The target is a bacterial plasmid stabilization protein: MGAYEVGFGSAAVEKNFAKELSRLDRCALLRIKEAIASLGDEPRPKGKKMKALRPPIRVFAFLAQYRIRVGDYRILYDVDDEHRRVVLLALRRRSEKTYR

The starting binder is a nanobody, numbered sequentially along its chain: QLQLVESGGGLVQAGGSLRLSCTASGRLGDMGWFRQGPGKEREFVASIRGFDGSTYYADSVKGRFTISRDNAKNTLYLQMNSLKSEDTAVYYCAKNQFPGTSGEMDPDSEDLVWGKGTRVTVSS

This is the structural model for those sequences.
Amino acid sequence: MGAYEVGFGSAAVEKNFAKELSRLDRCALLRIKEAIASLGDEPRPKGKKMKALRPPIRVFAFLAQYRIRVGDYRILYDVDDEHRRVVLLALRRRSEKTYR
Amino acid sequence: QLQLVESGGGLVQAGGSLRLSCTASGRLGDMGWFRQGPGKEREFVASIRGFDGSTYYADSVKGRFTISRDNAKNTLYLQMNSLKSEDTAVYYCAKNQFPGTSGEMDPDSEDLVWGKGTRVTVSS
């Protein structure tokens, strides 16, 4: 069982993801980058920060089947086991209400 | 800690060929080759995207150099054919620790991890 390659589902996804990254302070940015790198080693991490989405969330032409929490943010992604890929789809901020 | 070790450099006659290797201590991912000639700034040579294996080349090497990888061996390669004197440089491999790099890699990016380099000298 080898490691997974991490990438974006499309150019449109990558552009929107980069826009969200540009809004992060340096501490949050480093934590997000570390979390993304870690998905390549374990695409379905154990623990309460990971959730399988039911129903999946649509992002452009893709369906995000998973999310992981990183501080105030969620990374929405899919896993393509056939090609051993983690498909990054969205970076979204939790609202203040969702902390409750 | 990720380590990158280049090998395969040496002296070669113009028109000749040389194959460089870069062995990583971990997963390759998004990788590239750079070079620095005497008195010049480090410049991009070639890249390969981890996600889909797509490749990109600087115009100066396109058609002569081929980047490739063996993920099972965590090894990146640069096949250099039809070598010219202007190809004389120290060649570096680099890993981009953030995914989604397409096209030319920026040598000033904070996301790059660098190897120590291997010297290539092309004699006329």
């Amino acid at each position: 069982m080898g490691a997974y390659e991490v990438g974006f589902g499309s150019a449109a996804v990558e552009k929107n993801f980069a826009k969200e990254l540009s809004r992060l302070d340096r501490c949050a940015l480093l934590r997000i980058k570390e979390a993304i790198a870690s998905l390549g080693d374990e695409p379905r991490p154990k623990g309460k920060k990971m959730k399988a989405l039911r129903p999946p969330i649509r992002v452009f032409a893709f369906l995000a089947q998973y999310r992981i929490r990183v501080g105030d943010y969620r990374i929405l992604y899919d896993v393509d086991d056939e090609h051993r890929r983690v498909v990054l789809l969205a970076l979204r901020r939790r609202s203040e209400k969702t902390y409750r | 800690q990720l380590q990158l070790v280049e090998s395969g450099g040496g002296l070669v006659q113009a028109g000749g060929s040389l194959r460089l290797s870069c062995t990583a201590s971990g997963r390759l991912g998004d990788m590239g080759w750079f070079r620095q000639g005497p008195g010049k700034e480090r410049e991009f040579v070639a890249s390969i995207r981890g996600f889909d294996g797509s490749t990109y080349y600087a115009d100066s090497v396109k058609g002569r150099f081929t980047i490739s990888r063996d993920n099972a061996k965590n090894t990146l390669y640069l096949q250099m054919n039809s070598l010219k004197s202007e190809d004389t440089a120290v060649y570096y491999c680099a890993k981009n620790q953030f995914p989604g790099t397409s096209g030319e890699m920026d040598p000033d990016s904070e996301d790059l991890v660098w190897g120590k380099g291997t010297r290539v000298t092309v004699s006329s």

All structures and binding outcomes described here are computed predictions, with no measurement behind them.

## Round 1: Thr101

As far as binding the target goes, mutating the binder's Thr101 to Ser is predicted to be neutral. Threonine has no persistent contact with the target, whereas serine forms a backbone hydrogen bond to Glu14, on a target helix. That bond alone appears to add little, and the starting design remains the baseline.

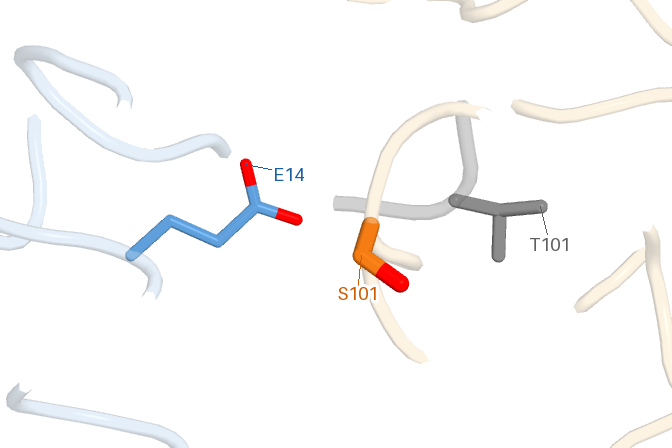
Thr101 to Ser beside target Glu14, with the old side chain in gray, the new one in orange and the target in blue. Here and below, any dashes link polar atoms that lie close in one sampled model; some don't hold up in repeat predictions, and the text doesn't count them.

## Round 2: Phe51

For the binder carrying Phe51 to Gln, the predicted association is disfavored relative to the baseline. Phenylalanine lies against the target's strand residues Glu5, Val6, Gly7, Arg85 and Val87, and its backbone hydrogen-bonds to Arg85. With glutamine, the binder cannot be placed reliably, which suggests that a flexible polar amide is a poor substitute for a broad nonpolar ring.

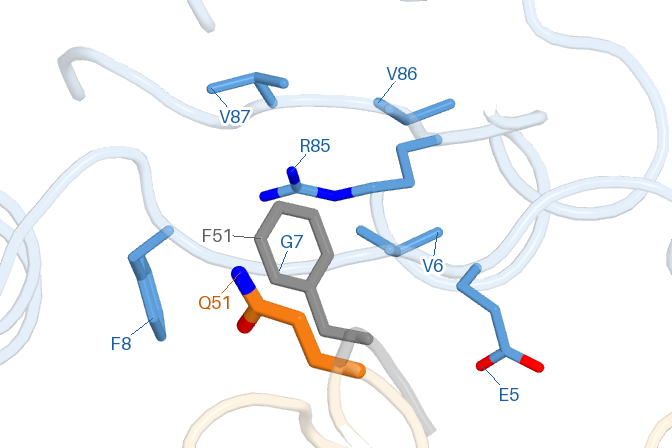
Phe51 to Gln, with target Glu5 through Phe8 and Arg85 through Val87.

## Round 3: Gly29, Phe51 and Phe98

Together, Gly29 to Arg, Phe51 to Met and Phe98 to Leu seem to diminish predicted affinity. In the baseline, Gly29 grazes target Glu5, Phe51 covers the strands, and Phe98 nestles against target Phe8, Leu21, Lys33 and Ile36. The variant has no dependable binding geometry. Loss of the aromatic rings is a plausible cause, although the mutations' effects cannot be separated.

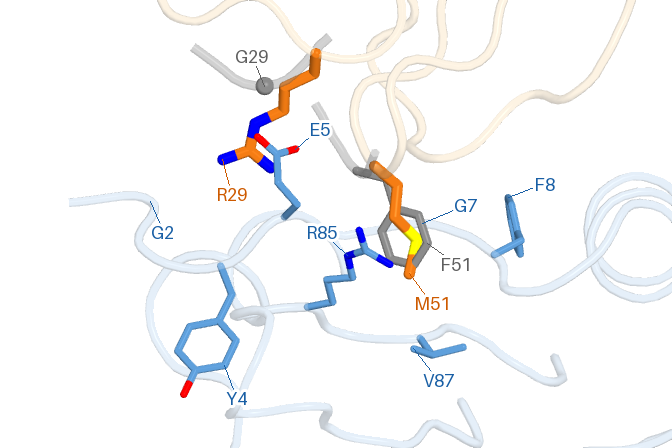
Phe51 to Met and Gly29 to Arg, with target residues including Glu5, Arg85 and Val87.

## Round 4: Thr101

Thr101 to Tyr is a predicted gain for binding. Where threonine made no lasting contact, tyrosine rests against the target's loop residue Ser10 and helix residues Ala11 and Glu14, with a backbone hydrogen bond to Glu14. Serine made such a bond without benefit, so the gain probably comes from the surface that the large ring covers. This variant becomes the baseline.

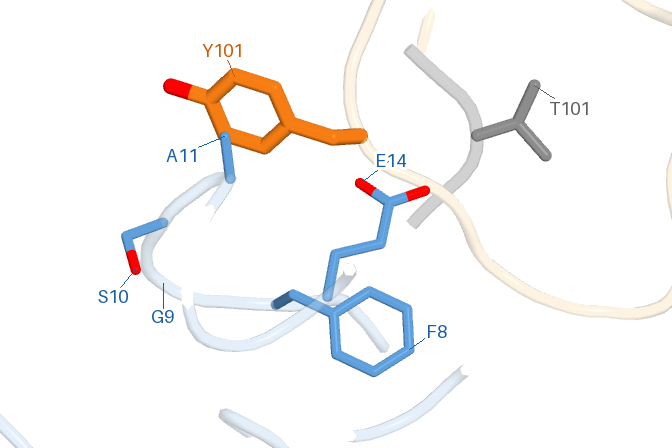
Thr101 to Tyr near target Ser10, Ala11 and Glu14, with the old binder overlaid on the new pose.

## Round 5: Glu110

In the model, Glu110 to Tyr likely leaves complex formation unaffected. Glutamate forms a salt bridge with target Arg26, and the uncharged tyrosine finds no steady partner in its place. The bridge therefore appears dispensable, as surface ion pairs often are when water competes for both charges. The baseline keeps Glu110.

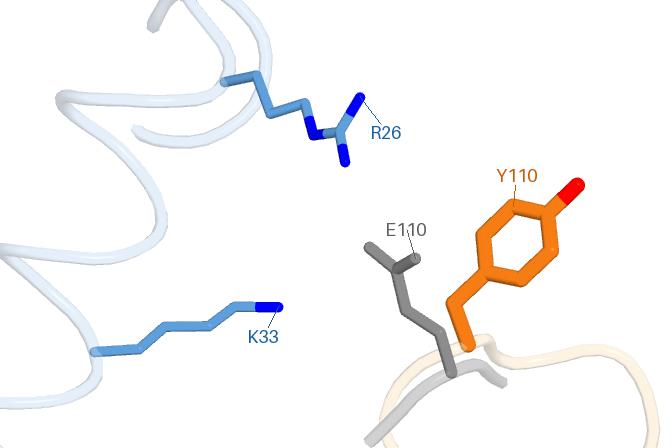
Glu110 to Tyr, with target Arg26 and Lys33.

## Round 6: Glu110

In terms of predicted binding, Glu110 to Asp is neutral. Aspartate retains the negative charge on a shorter side chain, but it gives up the bridge to target Arg26 and makes no other consistent contact. This supports the view that the bridge contributes little, and the baseline is unchanged.

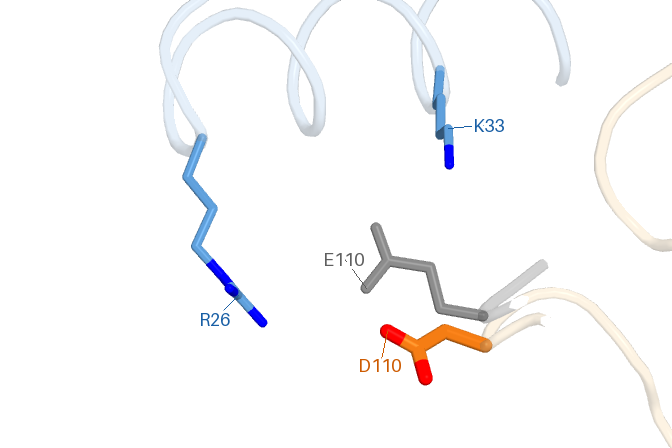
Glu110 to Asp, with target Arg26 and Lys33.

## Round 7: Asp52, Tyr101 and Ser102

With Asp52 to Gly, Tyr101 to Leu and Ser102 to Ala, the modelled association is less favorable than the baseline's. Leucine only brushes target Phe8, Glu14 and Ala18, lacking tyrosine's close fit. Position 52 loses its slight contact with target Arg85, and binder Phe51 loses its backbone hydrogen bond to that residue. Target Glu14 gains a backbone hydrogen bond from Ala102 and a salt bridge with binder Arg49, but these evidently do not compensate. No single mutation can be blamed.

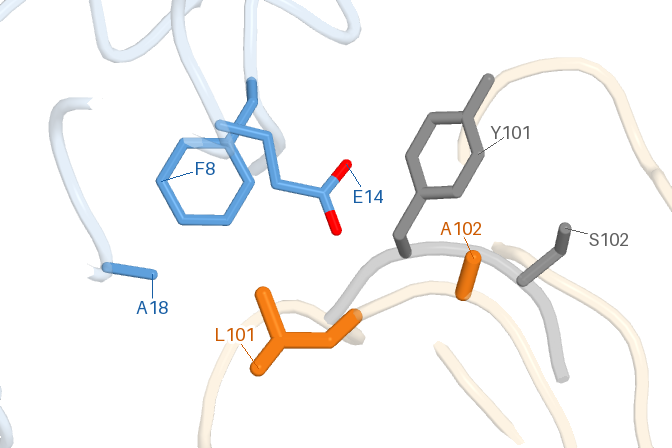
Tyr101 to Leu and Ser102 to Ala near target Phe8, Glu14 and Ala18, with the old binder overlaid on the new pose.

## Round 8: Arg49, Phe98 and Gly100

Combining Arg49 to Trp, Phe98 to Tyr and Gly100 to Asn seems to diminish computed affinity greatly. All three original residues meet target Phe8, with Phe98 fitting closely and the others at the margin. No reliable complex emerges for the variant. Added bulk may crowd this patch, or the new hydroxyl may be unwelcome near target Leu21 and Ile36.

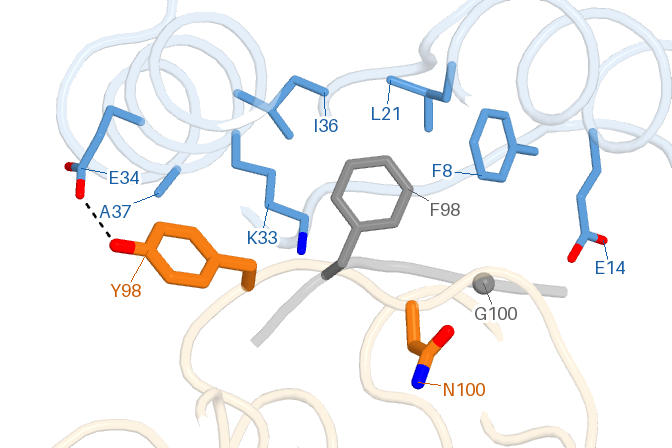
Phe98 to Tyr and Gly100 to Asn, with target residues including Phe8, Glu14, Leu21 and Ile36.

## Round 9: Phe51

Phe51 to Val is a large predicted loss for binding. The baseline ring spans target Glu5, Val6, Gly7 and Arg85, whereas the valine variant has no well-defined placement. Hydrophobicity alone thus seems insufficient, perhaps because a short, branched side chain cannot reach across the strands.

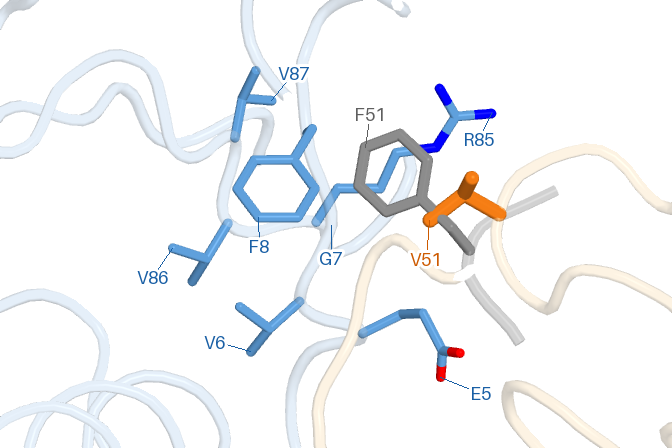
Phe51 to Val, with target Glu5 through Phe8 and Arg85 through Val87.

## Round 10: Gly29, Gly50 and Phe51

Gly29 to Lys, Gly50 to Asn and Phe51 to Ile are together expected to disfavor complex formation strongly. Both glycines lie just within reach of target Glu5, beside the strand surface that Phe51 covers. The variant's position on the target is uncertain. Removing the ring could account for this, as in round 9, though the added side chains may also interfere.

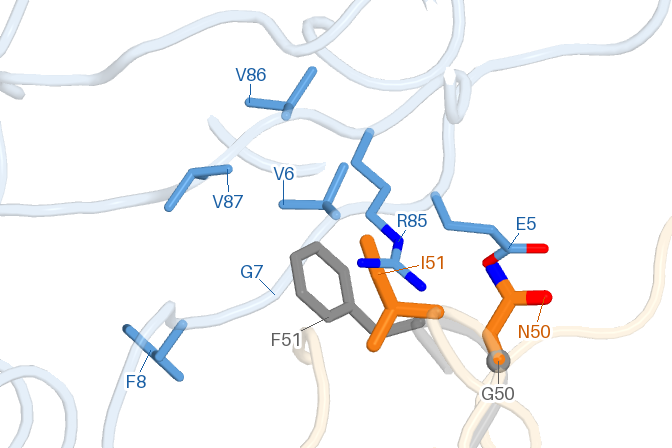
Phe51 to Ile and Gly50 to Asn, overlaid on the earlier pose, with target residues including Glu5, Val6 and Arg85.

## Round 11: Gly100

As far as binding the target goes, Gly100 to Ser is predicted to be beneficial. Glycine only skims target Phe8 and Glu14, while serine, with its small hydroxyl-bearing side chain, hydrogen-bonds to Glu14. The neighboring binder residue Tyr101 also extends its contact to target Phe8 and Gly9. Both the bond and the closer fit may contribute, and Ser100 joins Tyr101 in the baseline.

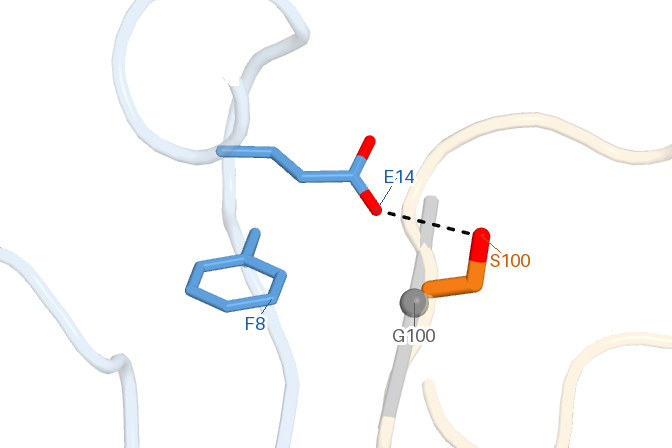
Gly100 to Ser, with target Phe8 and Glu14.

## Round 12: Gly29, Asp30 and Asp108

For the binder carrying Gly29 to Tyr, Asp30 to Asn and Asp108 to Gly, the predicted association is favored over the baseline. Position 29 exchanges a glancing contact with target Glu5 for equally light ones with Val6, Ile36 and Ala37. Positions 30 and 108 have no stable target contact before or after.

Elsewhere, binder Arg27 and Arg69 gain salt bridges with target Asp41 and Glu5, respectively. Binder Phe51 shifts from target Glu5 to Phe8, and binder Arg49 loses a hydrogen bond to the Phe8 backbone. The benefit may lie in this rearrangement, but it cannot be assigned to one mutation. All three are carried forward.

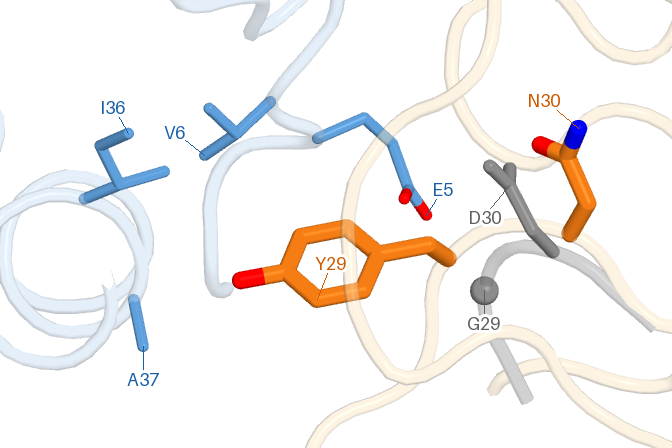
Gly29 to Tyr and Asp30 to Asn, with target Glu5, Val6, Ile36 and Ala37.

## Round 13: Asp52

Asp52 to Thr seems to reduce predicted affinity sharply. Either residue makes only marginal contact with target Arg85. Binder Phe51 and Tyr101 both lose their packing against target Phe8, and Phe51 regains target Glu5. Aspartate may support the loop's shape or offer a favorable charge near Arg85, but its direct contacts do not explain so large an effect.

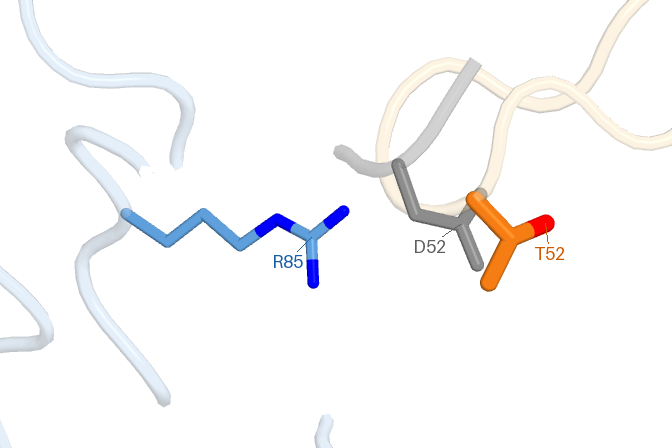
Asp52 to Thr, with target Arg85.

## Round 14: Leu28

Leu28 to Lys is computed to be binding-neutral and is not retained. Leucine scarcely reaches target Glu5, and lysine makes no lasting contact despite its complementary charge. Binder Phe51 also loses contact with target Phe8 here, so that change alone is unlikely to explain round 13.

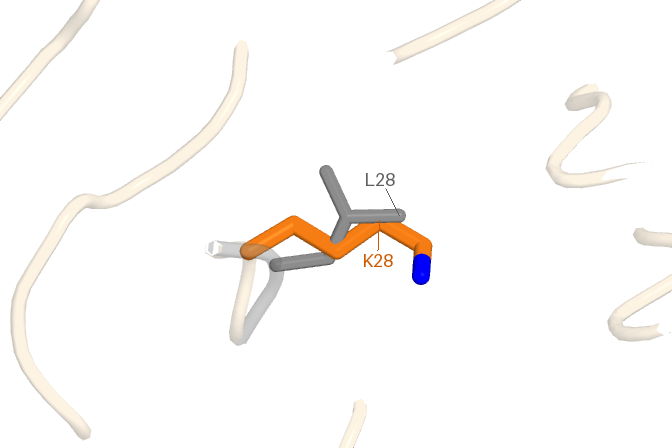
Leu28 to Lys, with no target residue close enough to be drawn.

## Round 15: Ser102

Ser102 to Ala likely leaves modelled complex formation unaffected. Both residues sit at the fringe of target Glu14, suggesting that this hydroxyl does little for the interface. The baseline keeps serine.

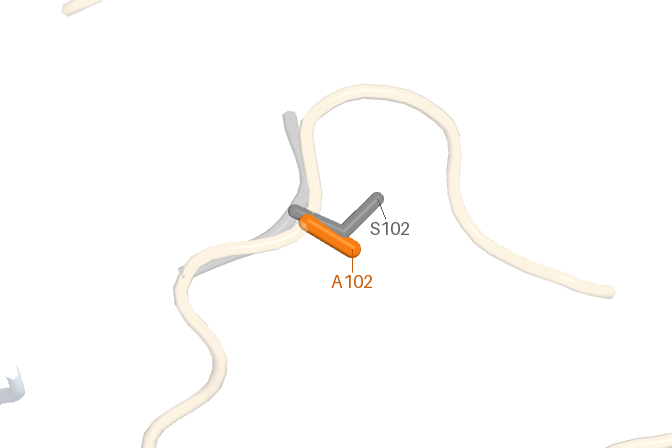
Ser102 to Ala, with no target residue near enough to be shown.

## Round 16: Tyr29

For target binding, Tyr29 to Trp is predicted to be detrimental. Tyrosine lightly meets target Val6, Ile36 and Ala37, whereas tryptophan sits firmly against Val6 and Ala37, and binder Phe51 regains target Glu5. These added contacts do not explain the loss, although the larger ring might shift the binder into a less favorable position.

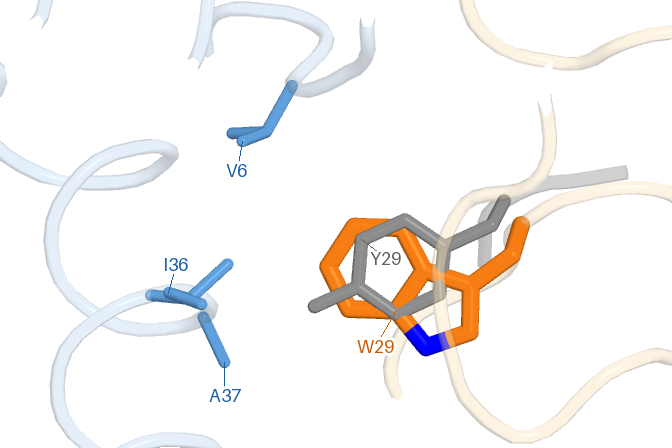
Tyr29 to Trp, with target Val6, Ile36 and Ala37.

## Round 17: Arg27

With Arg27 to Val, the predicted association is on par with the baseline. Arginine leans on the target's helix residue Ala37, hydrogen-bonds to its backbone and forms a salt bridge with target Asp41. Valine preserves only the packing against Ala37, so the polar interactions appear to bring little net benefit. Arg27 stays in the baseline.

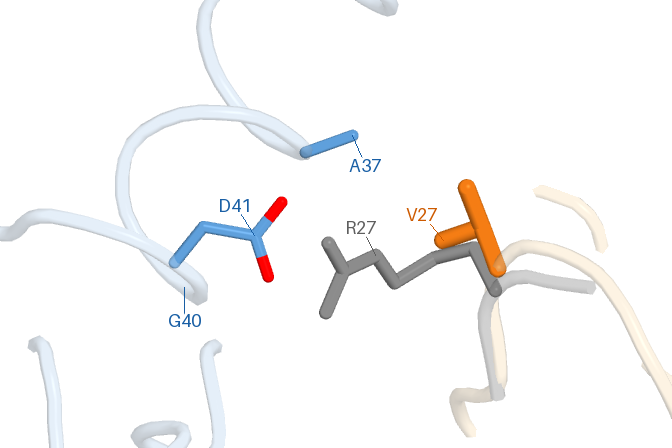
Arg27 to Val, with target Ala37, Gly40 and Asp41.

## Round 18: Arg27, Phe51 and Asp111

Arg27 to Ser, Phe51 to Glu and Asp111 to Lys together seem to diminish predicted affinity severely, leaving no trustworthy model of the complex. Glutamate puts a charge where Phe51 covered target Val6, Phe8 and Val87, and lysine replaces the salt-bridge partner of target Lys33 with a like charge. Either could matter more than losing Arg27's contacts with target Ala37 and Asp41, but this round does not distinguish them.

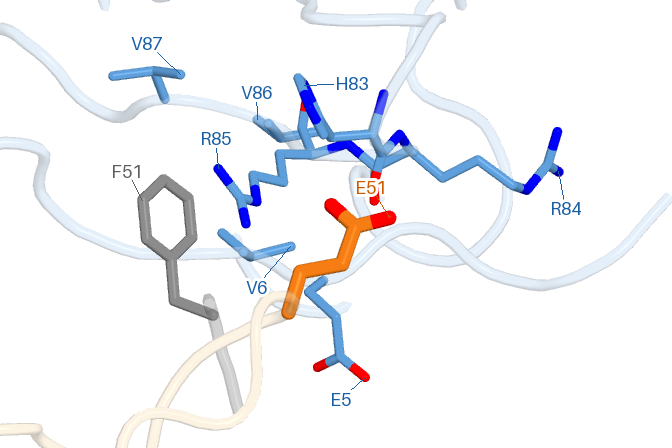
Phe51 to Glu, overlaid on the earlier pose, with target residues including Glu5, Val6, Arg85 and Val87.

## Round 19: Tyr29, Pro99 and Ser102

The combination of Tyr29 to Met, Pro99 to Leu and Ser102 to Asn is a large predicted loss for binding. Proline fits against target Val6, Gly7, Phe8 and Ile36, while the other two residues touch the target only lightly. The variant cannot be positioned with confidence. Proline's compact ring may both fill this site and stiffen the binding loop, though its role is not isolated.

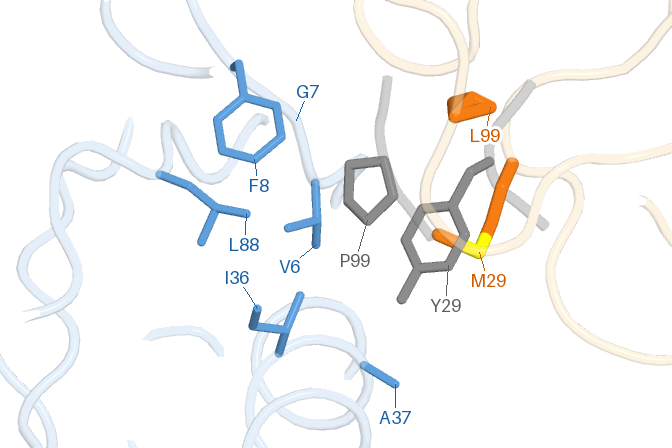
Pro99 to Leu and Tyr29 to Met, overlaid on the earlier pose, with target residues including Val6, Phe8, Ile36 and Ala37.

## The resulting design and the target's preferences

The best design is the baseline established in round 12: QLQLVESGGGLVQAGGSLRLSCTASGRLYNMGWFRQGPGKEREFVASIRGFDGSTYYADSVKGRFTISRDNAKNTLYLQMNSLKSEDTAVYYCAKNQFPSYSGEMDPGSEDLVWGKGTRVTVSS

It carries Gly29 to Tyr, Asp30 to Asn, Gly100 to Ser, Thr101 to Tyr and Asp108 to Gly. Its predicted binding is far better than that of the starting design, and its interface is modelled with confidence.

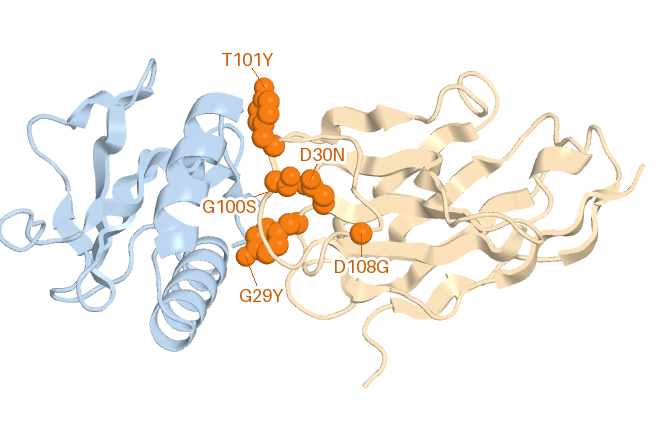
The final complex, with the target in pale blue, the binder in pale orange and side chains that differ from the start as orange spheres.

The predictions favor a binder that surrounds target Phe8 with rings. Binder Phe51 covers the target's strands at Val6, Gly7, Arg85 and Val87, while Phe98 reaches the target's helix residues Leu21, Lys33 and Ile36, with the compact Pro99 alongside. Tyrosine at binder position 101 covers the target from Phe8 to Ala11 and meets Glu14, which also takes a hydrogen bond from a small polar residue, Ser100. The evidence is most direct at positions 51, 100 and 101, since 98 and 99 change only in combination with others.

Salt bridges appear less decisive. Those of binder Arg27 and Glu110 can be lost without predicted cost, while those from binder Arg69 to target Glu5 and binder Asp111 to target Lys33 are not tested alone. The predictions argue against replacing Phe51 with a polar or aliphatic residue, enlarging Tyr29 to tryptophan, or exchanging Asp52 for threonine, however slight that aspartate's contact with the target appears.